Biochemist: The target is a kinesin light chain from Mesangiospermae.

Target sequence: MKSYGDLAVFYYRLQHTELALKYVKRALYLLHLTCGPSHPNTAATYINVAMMEEGLGNLHVALRYLHKALKCNQRLLGADHIQTAASYHAIAITLSLMEAYPLSVQHEQTTLQILRSKLGPDDLRTQVYRHT

Starting binder: MSKKDFQEFMILADAVAAIMKSLAKSGESRKRKREIVRELKKIIDLIEMLWGSSDNPEVKSRIRELKRGLKALQ

Computed backbone of the complex, before any changes:
């Protein structure tokens, strides 16, 4: 933060994100009522809530939502689906931020394994994960 | 409009759209549907408060679609 203007913009963004997150959680409640907790839209919303919580520094909360999304995607789409791989990758990122590096690597290896089986080892998306 | 601001908009807008789509197909009672529509209106009002002045044509179009969808459920 370099000035009062920078500080004001920073506090505006935090309040904006916190308000948005409050209403995304309300939307998640409505998704549970209308679609149930094991619907693709609910899984996507779990991931999105986790990303917003992570942005606010709430890493343990983010991880809980990511595990809910992973379970949902595994049940609906299967253990070897690209969306399930995306859930493992998101978990690995959050674990790395928490400095839980052995678990983070383990989850990224699972991501890579799924992407190799579905997209092949030469796909750009597979190659990106090999280098992280 | 920042990438993060746009992402927050899309997250909330997509969630609202998904609820409206599911509600249109659901067998929920008329009373229950009306209660959910009232909650959706609160969320759409927030979307307008936070992004209603946006110059982004995707945001403008998306907000109009959400409001149209809400009206169709009322």

Structural biologist: All the structures and binding effects here are predictions drawn from computed interfaces, not measurements.

Biochemist: The first step is D5S/L46V. Binder Asp5 forms a salt bridge with target Arg13, and binder Leu46 rests against target Leu19 and Tyr23. Do these changes weaken predicted binding?

Structural biologist: No, they are predicted to strengthen it, so this variant becomes the incumbent, the design to build on. Binder Ser5 grazes target His16, Val46 keeps target Tyr23, and binder Leu50 picks up target Leu19. The salt bridges to target Arg13 disappear, as does binder Ile43's contact with Tyr23. Smaller side chains may let the helices settle better, but neither change can be credited alone.

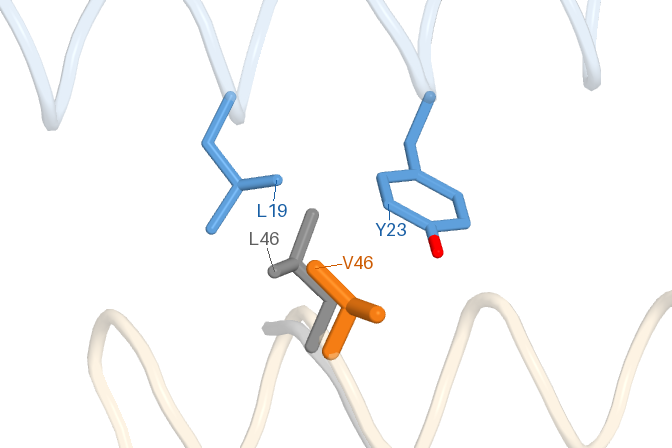
L46V beside target Leu19 and Tyr23, with the old side chain gray, the new one orange and target residues blue. Dashes in these pictures mark polar contacts in a single prediction; the discussion ignores those that don't recur across predictions.

Biochemist: Binder Leu50 lies against target His16, Leu19 and Ala20, with a backbone hydrogen bond to that histidine. Any predicted binding penalty from L50Y?

Structural biologist: Yes, a large one is predicted. The binder can no longer be placed reliably, perhaps because a rigid aromatic ring is too bulky here.

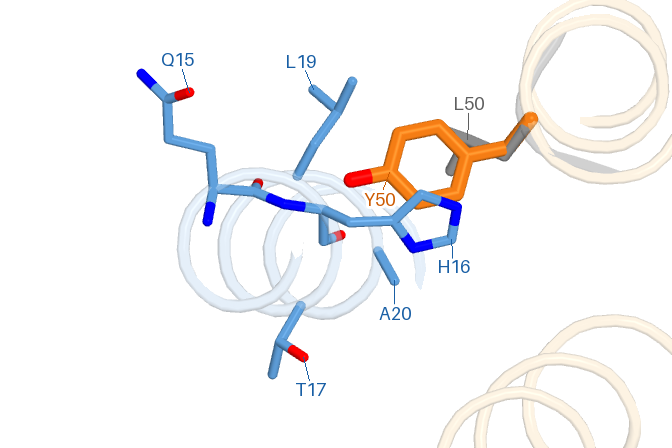
L50Y overlaid on the earlier pose, near target His16, Leu19 and Ala20.

Biochemist: On the binder's second helix, Glu39 touches target Leu30 and Val46 touches target Tyr23. Up, down or flat: where does modelled binding go with E39R/V46W?

Structural biologist: Far down in the model, with no dependable pose. Charge reversal near target Arg26 or crowding at target Tyr23 could each be responsible.

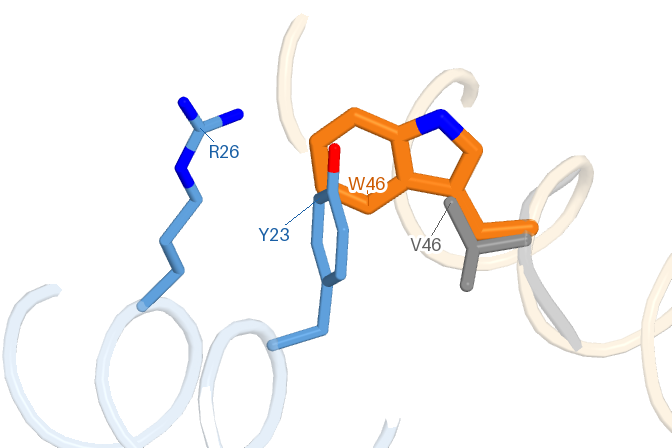
V46W overlaid on the earlier pose, with target Tyr23 and Arg26.

Biochemist: E39S changes only that glutamate beside target Leu30. Relative to the incumbent, would it be expected to raise or lower binding?

Structural biologist: Lower it sharply, the prediction says, and no convincing placement emerges. Serine adds neither bulk nor positive charge, so losing the glutamate's reach or acidity seems damaging in itself.

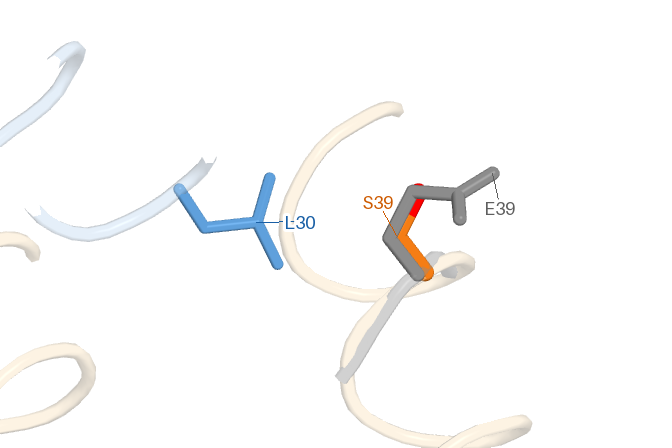
E39S overlaid on the earlier pose, next to target Leu30.

Biochemist: Ile19, on the binder's first helix, sits against target Ala27, Leu30 and Leu31. Does I19V weaken computed binding?

Structural biologist: No, computed binding strengthens, and I19V joins D5S/L46V in the incumbent. Valine keeps the same partners, while binder Ala18 gains target Leu31 and binder Ser22 adds hydrogen bonds to target Thr34 and the backbone of Cys35. Binder Ile36 loses its packing against Thr34. Trimming a carbon probably lets the first helix sit more snugly while still covering the hydrophobic patch.

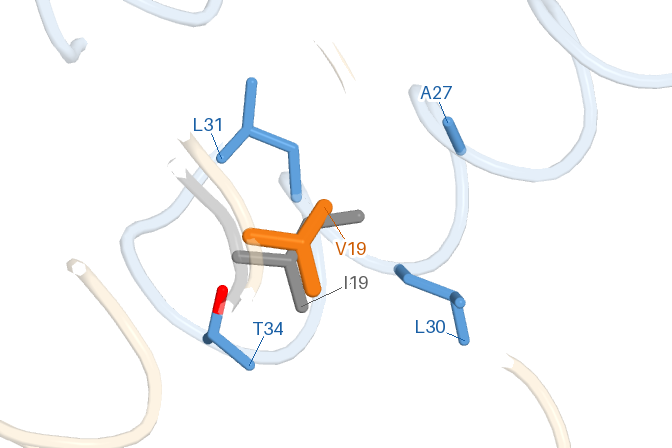
I19V among target Ala27, Leu30, Leu31 and Thr34.

Biochemist: In this incumbent, binder Glu39 forms a salt bridge with target Arg26 and touches target Leu30. Is a binding penalty expected from E39K?

Structural biologist: Yes, a heavy one is expected, and the pose becomes uncertain. Lysine presumably replaces attraction to the arginine with repulsion.

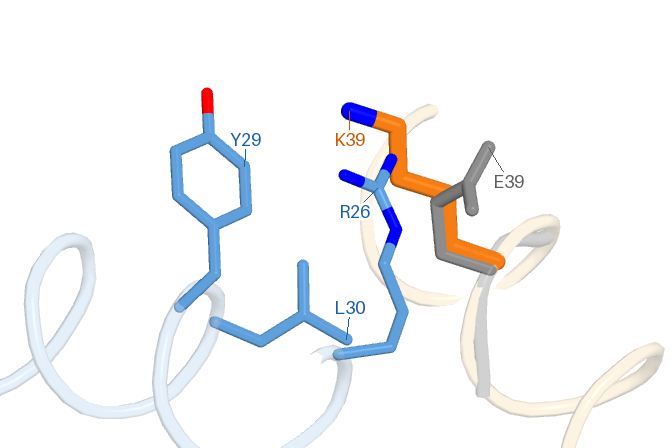
E39K overlaid on the earlier pose, with target Arg26, Tyr29 and Leu30.

Biochemist: Binder Ile43 nestles against target Tyr23, Arg26 and Ala27. Is predicted binding up, down or flat with I43W?

Structural biologist: The prediction is steeply down, with no trustworthy arrangement of the chains. This position faces the target helix directly and likely lacks room for tryptophan.

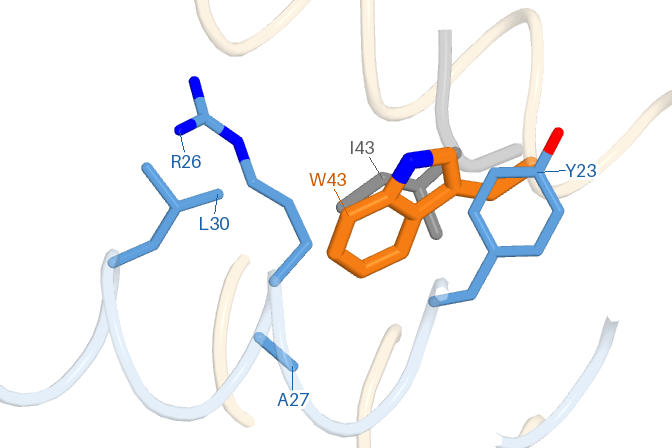
I43W with target Tyr23, Arg26, Ala27 and Leu30.

Biochemist: Binder Ala18 contacts target Leu31 and Asn41. Would A18H be expected to raise or lower binding against the incumbent?

Structural biologist: Neither; expected binding is about the same, so alanine stays. Histidine meets the same residues, which suggests there is room here but little to gain from a polar ring.

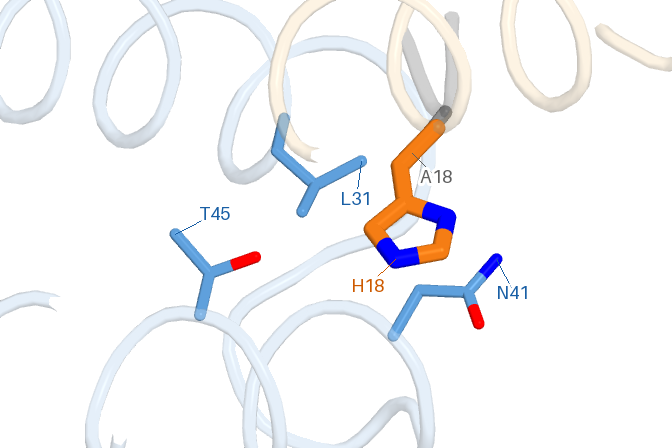
A18H beside target Leu31, Asn41 and Thr45.

Biochemist: Binder Glu8 hydrogen-bonds to target Thr17 and leans on target Met52, while binder Val19 covers target Ala27, Leu30 and Leu31. Does E8H/V19M weaken modelled binding?

Structural biologist: Yes, modelled binding is far weaker, and the binder shifts. Its His8 has no steady partner, and its Met19 lies against target Leu31, His32 and Cys35. Binder Ile11 loses target Val24 and Met52, and binder Leu12 loses target Tyr23. The longer methionine may displace the helix, though losing the glutamate could matter as much.

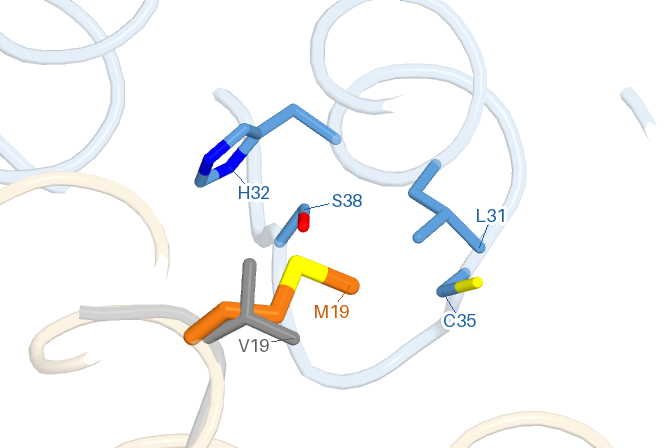
V19M with target Leu31, His32, Cys35 and Ser38, the old binder overlaid on the new pose.

Biochemist: E8H/I36H replaces the same glutamate at target Thr17 and Met52, along with binder Ile36, which just brushes target Thr34. Any computed binding penalty?

Structural biologist: Yes, the computed penalty is severe, and no reliable pose results. E8H is common to this step and the last, which casts suspicion on it, but neither step isolates it.

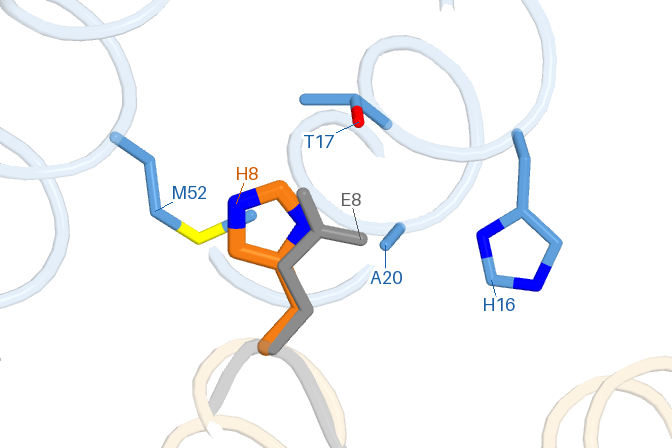
E8H overlaid on the earlier pose, near target His16, Thr17, Ala20 and Met52.

Biochemist: E39L puts leucine where the binder meets target Arg26 and Leu30. Up, down or flat for predicted binding?

Structural biologist: Well down, by the prediction, with the binder's position unresolved. Leucine could in principle pack against target Leu30, so hydrophobic contact apparently cannot substitute for the salt bridge.

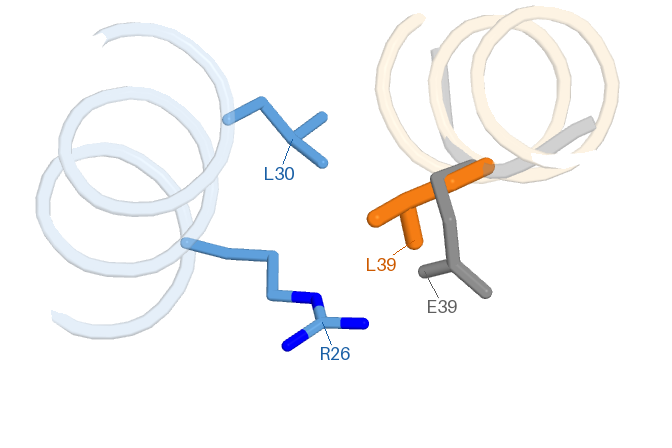
E39L overlaid on the earlier pose, with target Arg26 and Leu30.

Biochemist: Binder Leu12 presses against target Tyr23 and Val24, and binder Ala18 against target Leu31 and Asn41. Should we expect L12Y/A18Q to raise or lower binding?

Structural biologist: Expect it to fall far below the incumbent's. The binder takes a different pose, with Tyr12 on target Leu21, Val24, Lys25 and Leu56, and Gln18 skimming target His32 and Asn48. Since position 18 tolerates histidine, the bulky tyrosine is the likelier cause, though that is an inference.

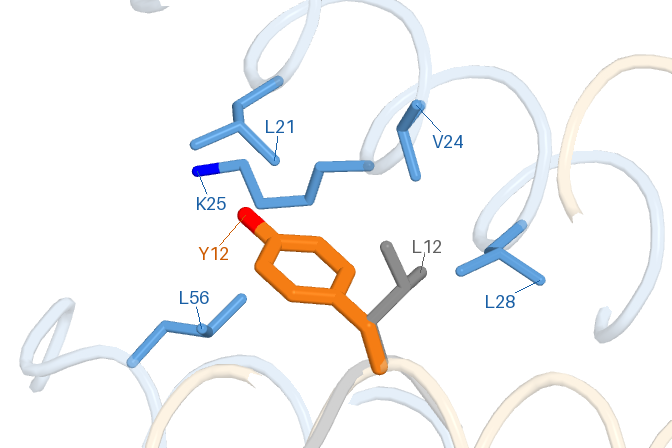
L12Y with target Leu21, Val24, Lys25 and Leu56, the old binder overlaid on the new pose.

Biochemist: Glu28, in a binder loop, hardly reaches target Leu33, while binder Leu50 covers target His16, Leu19 and Ala20. Does E28W/L50Q weaken predicted binding?

Structural biologist: No, predicted binding looks unaffected, and the incumbent stands. Binder Trp28 lies on target Leu33 and Thr34, and binder Gln50 hydrogen-bonds to target His16 while retaining Leu19. Binder Val46 also reaches that leucine, but binder Leu23 loses target Thr34. Flexible glutamine may fit where tyrosine does not, although the changes could also be offsetting each other.

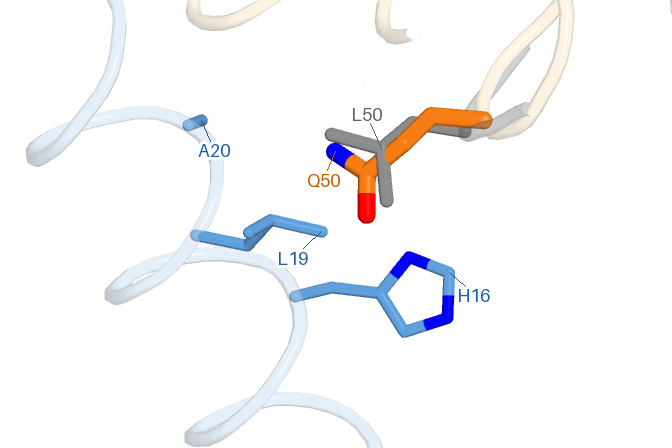
L50Q beside target His16, Leu19 and Ala20.

Biochemist: Binder Arg32 makes only glancing contact with target Leu33. Any modelled binding penalty from R32T?

Structural biologist: None in the model, and no bonus either, so it is not kept. Threonine has no lasting contact with the target, consistent with a peripheral position.

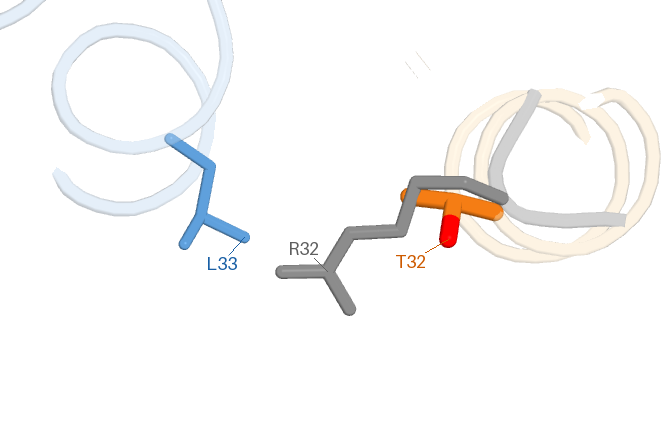
R32T near target Leu33.

Biochemist: Binder Trp51 rests on target His16. Does W51Y send computed binding up or down, or leave it flat?

Structural biologist: Flat, as computed, and tryptophan stays. Tyrosine keeps the contact, and binder Leu50 gains a backbone hydrogen bond to the same histidine. Either aromatic ring seems adequate.

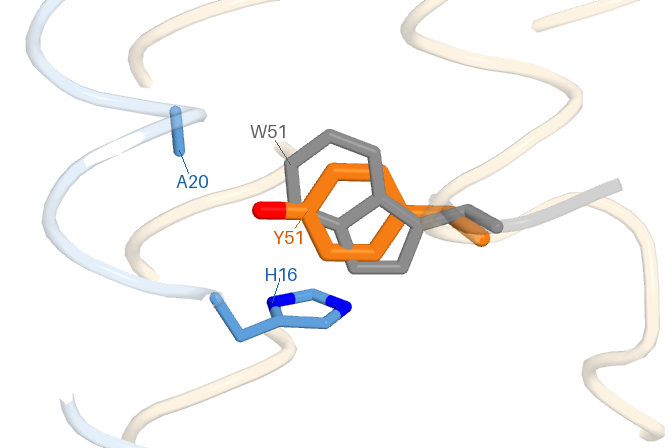
W51Y with target His16 and Ala20.

Biochemist: E39W exchanges the binder glutamate at target Arg26 and Leu30 for tryptophan. Would that raise or lower expected binding relative to the incumbent?

Structural biologist: It is expected to lower it greatly, and there is no credible pose to inspect. Tryptophan can stack against arginine, but here that seems no replacement for a negative charge.

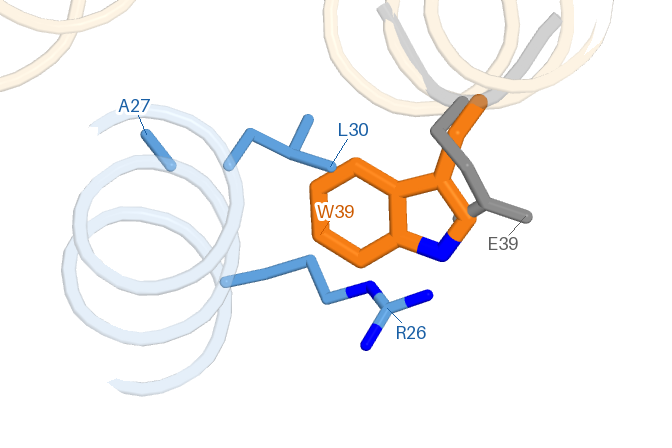
E39W overlaid on the earlier pose, with target Arg26, Ala27 and Leu30.

Biochemist: V19G removes the binder side chain facing target Ala27, Leu30 and Leu31. Does it weaken predicted binding?

Structural biologist: Yes, the predicted loss is large. Glycine makes only faint contact with target Leu31 and Thr34. It probably leaves the hydrophobic patch unfilled, and its flexibility may also loosen the helix.

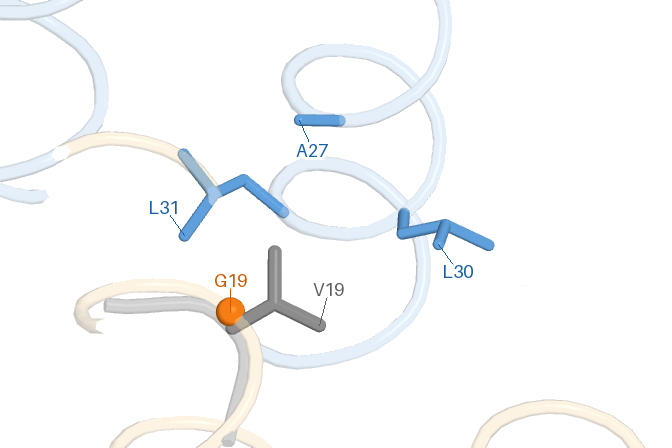
V19G opposite target Ala27, Leu30 and Leu31.

Biochemist: Binder Glu39 pairs with target Arg26, and both it and binder Leu40 touch target Leu30. Any predicted binding penalty from E39V/L40Y?

Structural biologist: Yes, a major one is predicted, with no well-defined placement. Losing the glutamate could account for it, so the tyrosine's own effect remains unknown.

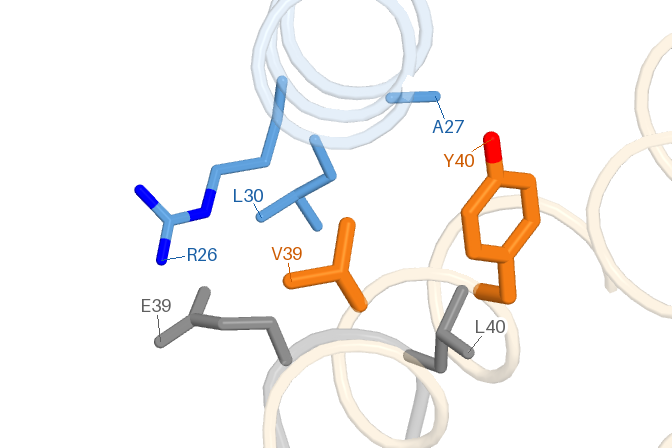
E39V/L40Y with target Arg26, Ala27 and Leu30.

Biochemist: Which design ranks best overall?

Structural biologist: The one carrying D5S/I19V/L46V. Its predicted binding is far better than the starting design's, and its interface is modelled with confidence.

Final binder: MSKKSFQEFMILADAVAAVMKSLAKSGESRKRKREIVRELKKIIDVIEMLWGSSDNPEVKSRIRELKRGLKALQ

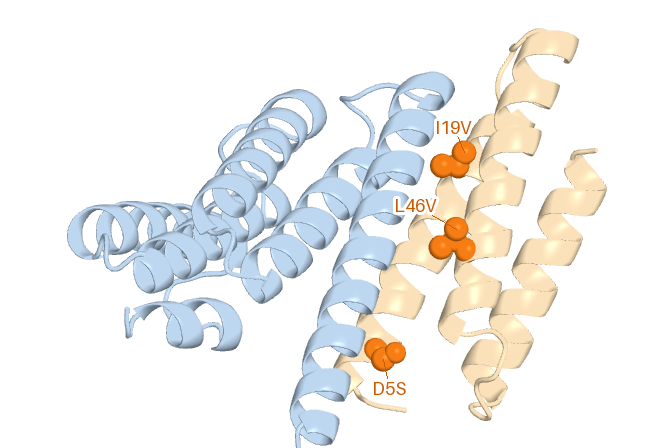
The whole final complex, with the target pale blue, the binder pale orange and the side chains that differ from the start as orange spheres.

Biochemist: So what does this target want from a binder?

Structural biologist: The predictions favor two helices laying modestly sized aliphatic side chains along the target's hydrophobic stripe from Leu19 to Leu31. The binder's first helix supplies Ile11, Leu12 and Val19, and its second supplies Leu40, Ile43, Val46 and Leu50. Size matters at binder position 19, where valine outranks isoleucine and glycine falls far behind. Valine at 46 is supported only together with serine at 5.

Among polar contacts, the clearest preference is for binder Glu39 opposite target Arg26, since every variant that replaces it is predicted to bind far worse. Binder Glu8 at target Thr17 and binder Ser22 at target Thr34 and Cys35 also look worth keeping, on less direct evidence. Binder positions 18, 32 and 51 tolerate the single changes tried, without benefit.

The predictions argue against tryptophan at binder position 43 and tyrosine at 50. Tyrosine at 12, methionine at 19 and tryptophan at 46 are suspect too, though each appears only alongside another change. On this surface, they favor a close fit over added bulk.